# Mutating a minibinder against a putative acyl-CoA thioester hydrolase

The target is a putative acyl-CoA thioester hydrolase from bacteria.

Target sequence: MKPKTRTVHLVRPPDCNHYGNLYGGTAMAWMDEAAFVAATRYARCKVVTVHTDAIDFHHPVPQGSIVELVAWVTSVGRSSMRLEVEMWVEPIDKEERILACRAGFVMVALGEDGRPKTIRDQDALA

Starting binder sequence: SHFSQELVERNKRAIQRLRAQGDKENTERLVDAFLRFVDSGSEEDYEAFMKLLEKLEDMLDAQ

The structures and binding effects described here, however plausible, are computed predictions and have not been measured.

## 1. G41→A

Q: The binder's G41 sits in a loop and only grazes the target's R78. Does G41→A leave the predicted affinity intact?

A: Yes, it is about the same. Alanine grazes R78 just as glycine does, so the added methyl group seems to find little to do. The starting design remains the best so far.

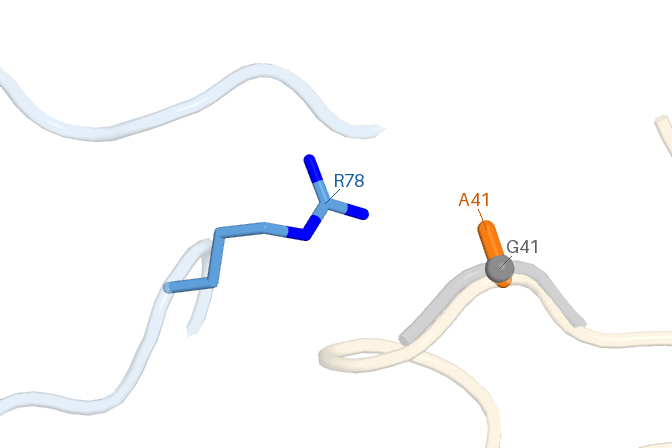
G41→A beside the target's R78, with the old side chain in gray, the new one in orange and the target in blue. Only one of the repeated predictions is pictured each time, with dashes for its possible hydrogen bonds; the text follows the consensus of the predictions, so the two can differ.

## 2. V38→S

Q: V38, on the binder's second helix, rests against the target's V108 and P116. Does V38→S impair the modelled binding?

A: Yes, predicted binding is impaired, and valine stays. The variant cannot be placed reliably on the target, so its contacts are unknown. A small, polar serine is probably a poor substitute for valine against these nonpolar side chains.

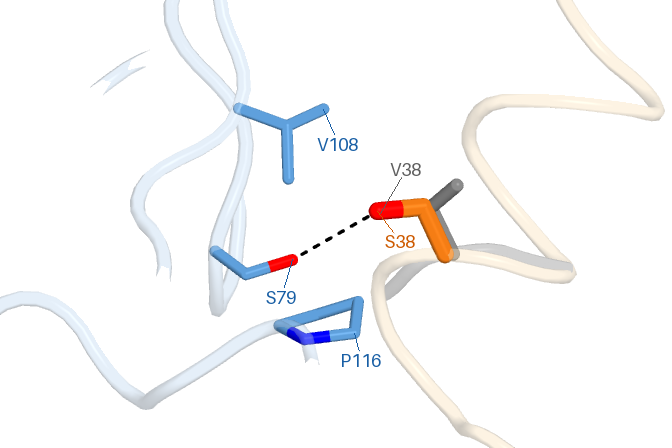
V38→S with the target's S79, V108 and P116.

## 3. F3→R

Q: F3, in the loop at the binder's N-terminus, lies against the target's L110 and P116. Is the target expected to be bound less tightly after F3→R?

A: Yes, far less tightly in the prediction, and the mutation is dropped. No dependable bound structure emerges. The likely cost is the exchange of an aromatic ring that covers a hydrophobic patch for a charged group that prefers water.

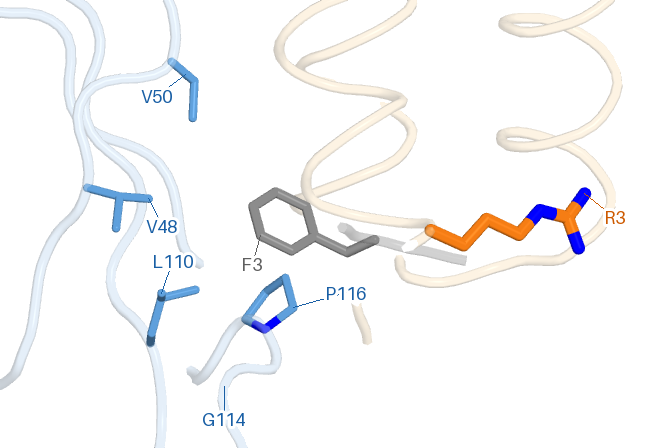
F3→R laid onto the earlier design's pose, near the target's V48, V50, L110 and P116.

## 4. K12→G

Q: K12, on the binder's first helix, hydrogen-bonds to the backbone of the target's T49 and leans on its V50. Is the K12→G variant predicted to be a stronger or weaker binder than the best design so far?

A: Neither, it is about on par, and lysine is retained. Glycine makes no lasting contact with the target, which suggests that the lysine's contacts add little overall. A hydrogen bond seen in a structure need not be an important one.

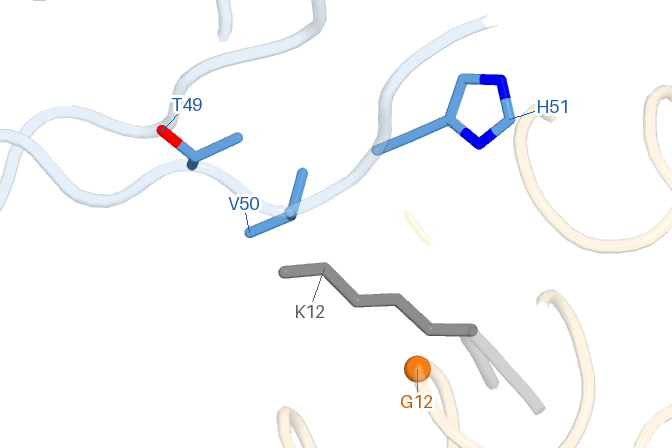
K12→G beside the target's T49, V50 and H51.

## 5. D39→W

Q: D39, on the binder's second helix, sits against the target's G77 and R78. Its side chain hydrogen-bonds to the target's backbone at R78, S79 and S80 and to the S80 side chain, while its own backbone bonds to R78. Is it true, as my colleague thinks, that D39→W gives poorer predicted binding?

A: Yes, the prediction agrees with your colleague, and aspartate stays. Tryptophan touches only G77, and the hydrogen bonds are gone. The binder's D32 also loses its salt bridge to the target's R82, and the binder's V38 comes off the target's P116. This target loop appears to suit a compact carboxylate, which can accept bonds from backbone NH groups.

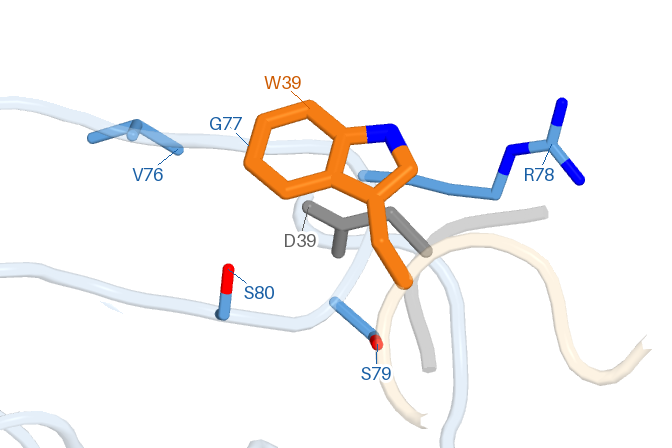
D39→W at the target segment from V76 to S80.

## 6. R19→Q

Q: R19, on the binder's first helix, hydrogen-bonds to the target's H51 and T52 backbone and lies along its D53 and A54. Does R19→Q leave the predicted affinity intact?

A: Predicted affinity actually rises by a large margin, and this variant becomes the best design so far. Glutamine keeps the bond to the T52 backbone and the contact with A54, but gives up the H51 bond and the D53 contact. The contacts alone do not explain the gain. Possibly a shorter, neutral side chain pairs with the strand's backbone at a lower cost in shed water and lost flexibility.

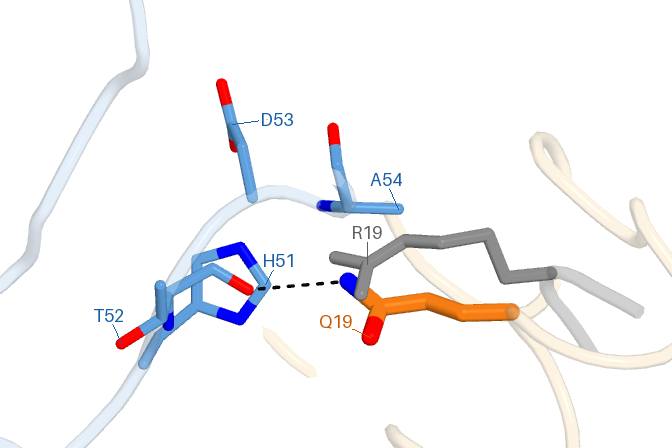
R19→Q alongside the target's H51, T52, D53 and A54.

## 7. S1→E

Q: S1, at the tip of the binder's N-terminal loop, touches the target's R115. Does S1→E impair the computed binding?

A: No, predicted binding is left intact, though with no gain to carry forward. Glutamate only brushes R115 and forms no salt bridge. Opposite charges may be worth little at a chain end, which tends to be mobile and surrounded by water.

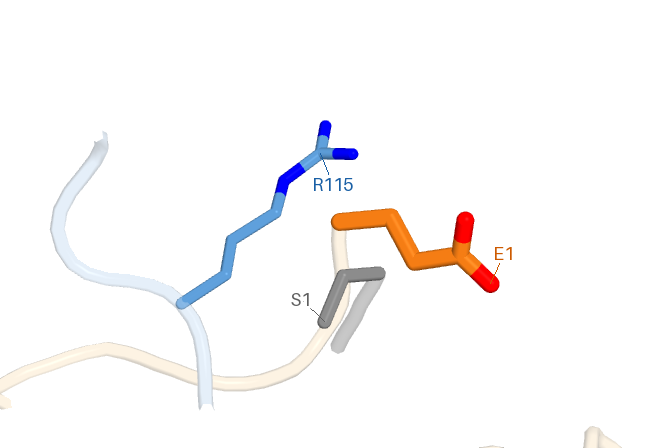
S1→E near the target's R115.

## 8. K55→E

Q: K55, on the binder's third helix, has no persistent contact with the target. Will the modelled complex be less tight after K55→E?

A: No, it is predicted to be about equally tight, and lysine stays. Glutamate does not engage the target either, which is presumably why reversing the charge matters so little.

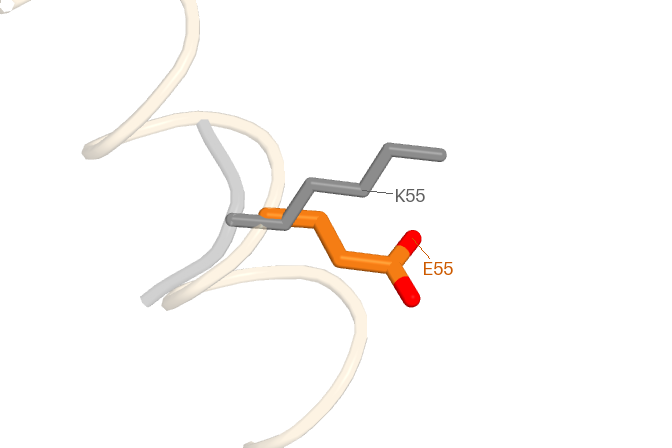
K55→E on the binder, with no target residue close enough to be drawn.

## 9. D39→H

Q: In the best design so far, the binder's D39 still lies against the target's G77 and R78, bonding to the backbone from R78 to S80 and to the S80 side chain. Is the D39→H variant expected to bind more strongly or more weakly?

A: More weakly, by prediction, so it is set aside. Histidine contacts R78 and S79, hydrogen-bonds to S80 and bonds to R78 through its own backbone. However, the aspartate's bonds to the target backbone are lost, as is the salt bridge from the binder's D32 to the target's R82. Tryptophan shares these losses, suggesting that a ring cannot replace the carboxylate and may also unsettle nearby contacts.

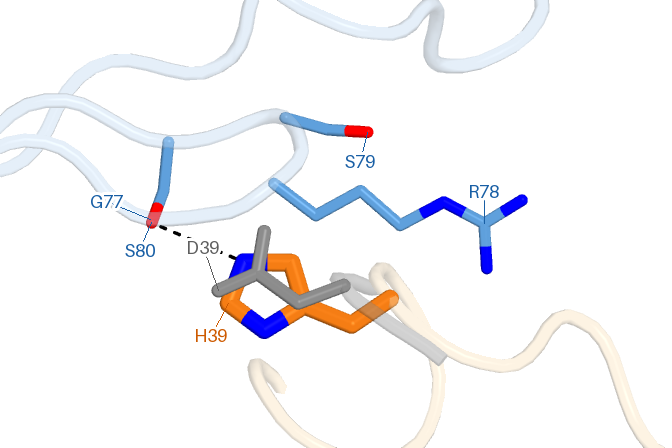
D39→H with the target's G77, R78, S79 and S80.

## 10. Q5→M

Q: Q5, on the binder's first helix, only just reaches the target's V48. My colleague expects Q5→M to bind more poorly than the best design so far. Is that so?

A: No, it is predicted to bind more strongly, and Q5→M is carried forward with R19→Q. Methionine settles against V48. It is about as long as glutamine but nonpolar, so it probably turns a marginal touch into useful hydrophobic packing.

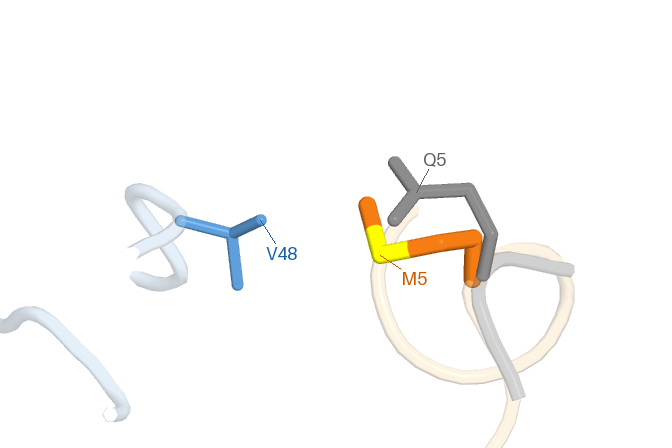
Q5→M next to the target's V48.

## 11. K12→W

Q: The binder's K12 still bonds to the target's T49 backbone and rests on its V50. Does K12→W leave the modelled affinity intact?

A: No, predicted affinity drops, and lysine remains. Tryptophan lies against T49 and V50 without the hydrogen bond. Glycine also lacks that bond and is tolerated, so the likelier problem is fitting a bulky, rigid ring against this strand.

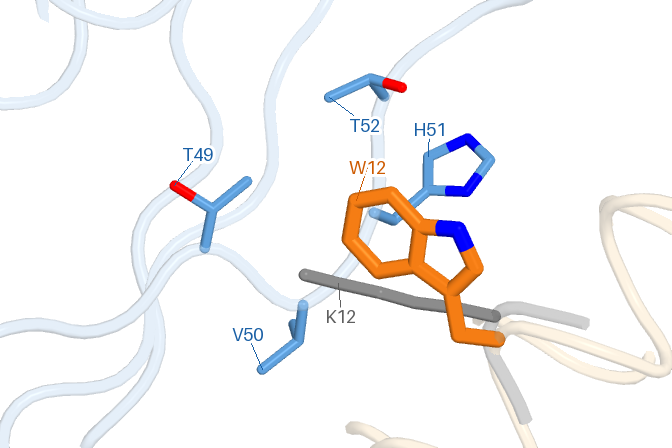
K12→W beside the target strand from T49 to T52.

## 12. I15→L

Q: I15, on the binder's first helix, makes only glancing contact with the target's H51. Does I15→L impair predicted binding?

A: No, it improves predicted binding and joins Q5→M + R19→Q in the best design so far. Leucine sits against H51. The binder's Q19 also gains contact with the target's D53 and a hydrogen bond to its A54 backbone, while the binder's L35 reaches the target's S80. Leucine and isoleucine differ only in where they branch, so the benefit probably comes from shape, which may let neighboring residues seat better too.

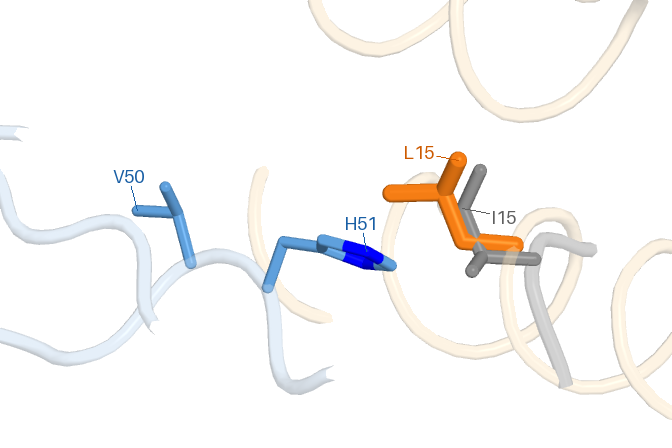
I15→L with the target's V50 and H51.

## 13. F3→W

Q: The binder's F3 covers the target's L110 and P116. Is the target predicted to be held less tightly after F3→W?

A: No, about equally tightly in the model, so phenylalanine stays. Tryptophan keeps those contacts, extends to the target's V48, V108 and R115, and hydrogen-bonds to its G114 backbone. The wider footprint brings no clear advantage, perhaps because phenylalanine already covers the part of the patch that matters.

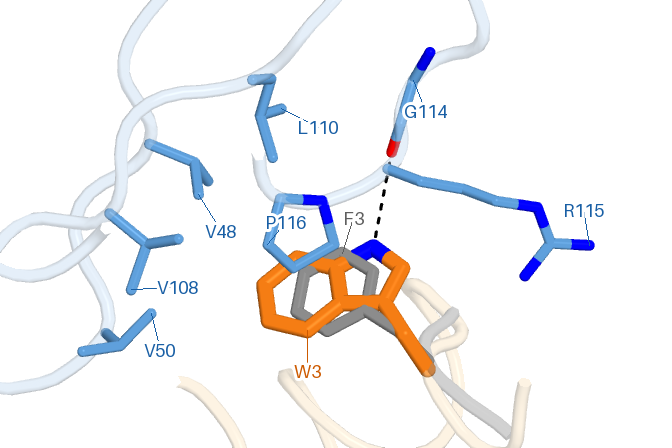
F3→W among the target's V48, V108, L110, G114, R115 and P116.

## 14. F3→G

Q: F3→G removes the binder side chain that lies on the target's L110 and P116. Is this variant modelled as a stronger or weaker binder than the best design so far?

A: Far weaker, according to the prediction, and it is discarded. Glycine has no stable contact with the target. The binder's S1, V8 and Q19 also lose touch with the target's R115, V50 and D53, respectively. A new hydrogen bond from the binder's S4 to the target's G114 backbone does not compensate, nor does the binder's M5 reaching L110. The ring appears to anchor this end of the binder.

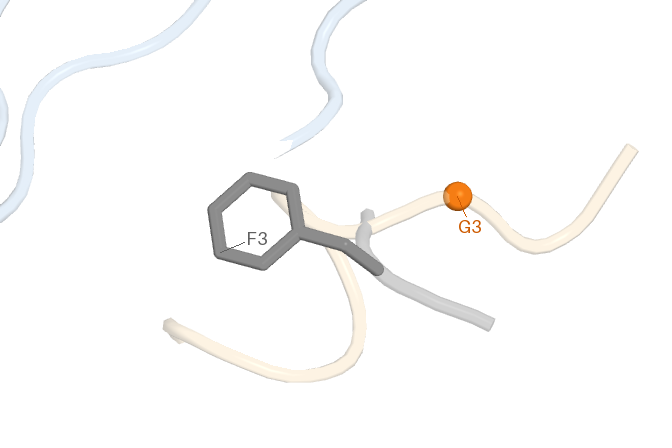
F3→G with the old binder laid onto the new pose and no target residue close enough to be drawn.

## 15. V8→L

Q: V8, on the binder's first helix, meets the target's V50. My colleague thinks V8→L should lower the predicted affinity. What is your opinion?

A: Predicted binding is comparable, and valine is kept. Leucine reaches the target's V48 as well as V50. The binder's K12 and V31 gain contacts with the target's T49 and V106, respectively, and its Q19 gains a hydrogen bond to the target's H51. The contacts do not explain why these additions bring no benefit.

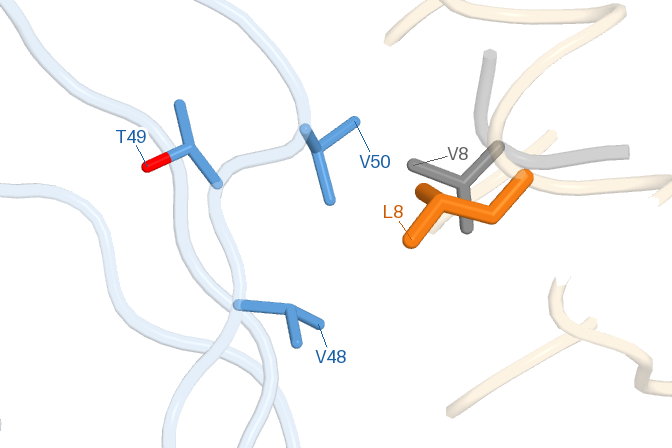
V8→L near the target's V48, T49 and V50.

## 16. L35→V

Q: L35, on the binder's second helix, fits against the target's S80 and V106. Does L35→V leave the computed affinity intact?

A: Yes, predicted affinity holds, and the best design so far is unchanged. The shorter valine only skims the target's S80, R82 and V106, and the binder's Q19 loses its contact with the target's D53 and its bond to the A54 backbone. Neither close packing here nor those particular Q19 contacts seem essential.

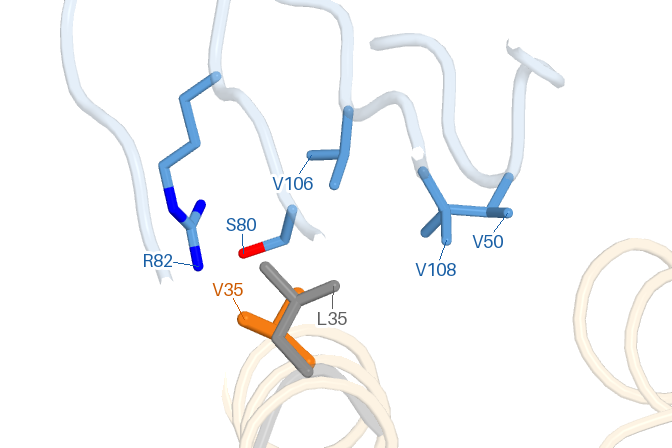
L35→V facing the target's S80, R82 and V106.

## 17. L35→M

Q: L35→M puts a longer, unbranched side chain where the binder's leucine meets the target's S80 and V106. Does it impair the modelled binding?

A: No, predicted binding is left intact, and leucine again stays. Methionine keeps both partners and adds the target's R82. With valine, leucine and methionine all faring alike, this position appears to accept nonpolar side chains of varied shape.

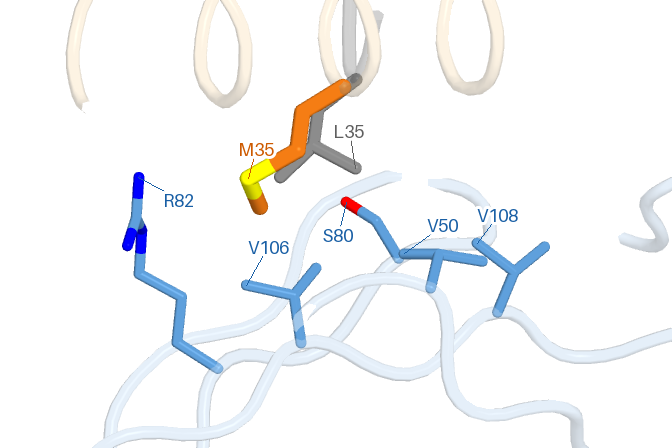
L35→M with the target's S80, R82 and V106.

## 18. F3→Y

Q: F3→Y adds a hydroxyl to the binder ring that rests on the target's L110 and P116. Should we expect the target to be bound less tightly?

A: Yes, the prediction is for looser binding, and the mutation is not kept. Tyrosine touches the same residues, so the contacts offer no explanation. Size alone is an unlikely cause, since tryptophan is tolerated. The hydroxyl may be partly shielded from water without finding a partner, whereas tryptophan's polar NH can bond to the target.

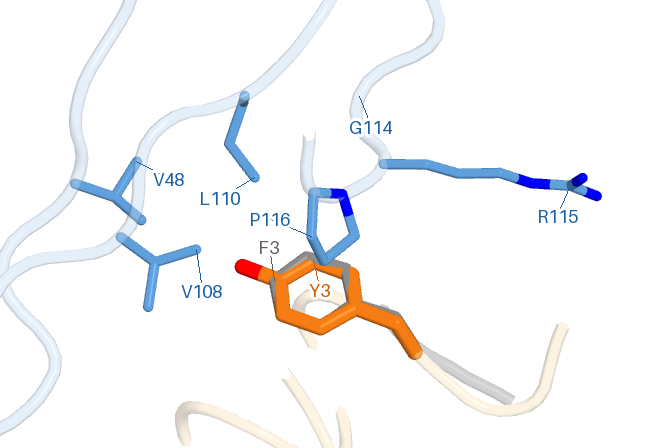
F3→Y among the target's V48, V108, L110 and P116.

## 19. V31→R

Q: V31, on the binder's second helix, sits against the target's H51. Is the V31→R variant predicted to be a stronger or weaker binder than the best design so far?

A: It is modelled as weaker, so valine stays. Arginine still touches H51 but brings its positive charge close to the target's R82. The binder's Q19 also loses its contacts with the target's D53 and A54, including the hydrogen bond to the A54 backbone. Charge repulsion is the likely cause, perhaps together with crowding.

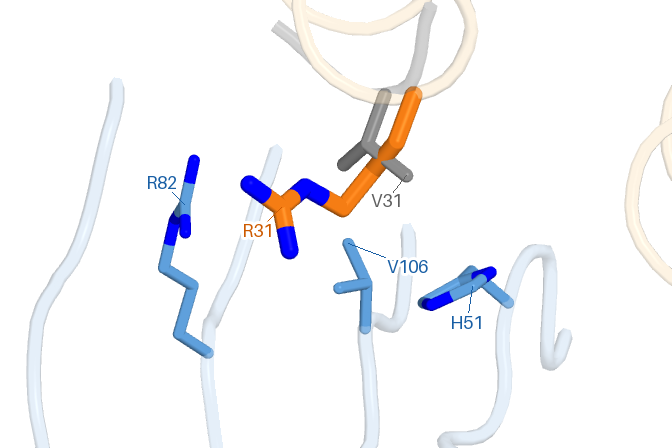
V31→R near the target's H51, R82 and V106.

## The best design overall

The best design carries Q5→M + I15→L + R19→Q, all on the first helix. It is predicted to bind far better than the starting design, and its interface is modelled with confidence.

Final binder sequence: SHFSMELVERNKRALQRLQAQGDKENTERLVDAFLRFVDSGSEEDYEAFMKLLEKLEDMLDAQ

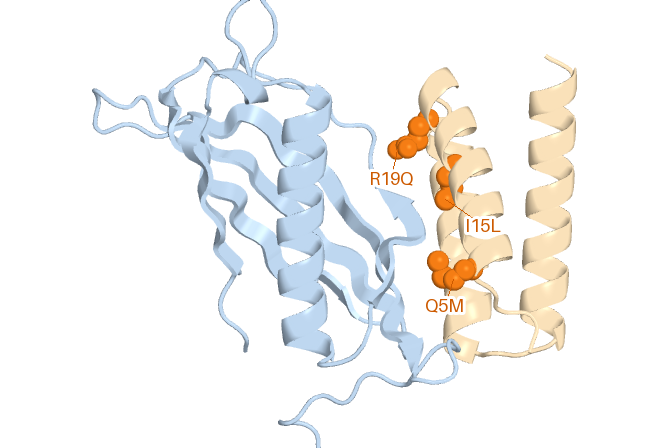
The whole final complex, with the target in pale blue, the binder in pale orange and the side chains that differ from the start as orange spheres.

## What this target wants from a binder

The predictions favor nonpolar side chains over the target's V48, V50, V108, L110 and P116. Binder position 3 needs a hydrophobic ring, either phenylalanine or tryptophan. Tyrosine is worse there, and arginine and glycine are far worse. Valine is preferred to serine at position 38, methionine at 5 suits the target's V48, and leucine at 15 suits its H51. The binder's F34 also lies on the target's V50, though no variant tests it.

Polar contacts are favored where compact side chains meet the target's backbone. Glutamine at binder position 19, bonded to the target's T52, does much better than arginine. Aspartate at 39, bonded along the target's R78 to S80, does better than histidine or tryptophan. The salt bridge from the binder's D32 to the target's R82 may help too, but no variant isolates it.

The predictions also argue against tryptophan at binder position 12 and against arginine at 31, close to the target's R82. Binder positions 1, 8, 35, 41 and 55 tolerate the mutations tried. Extra contacts alone do not reliably raise predicted affinity, so the better guide is whether a side chain's shape and polarity match the surface it faces.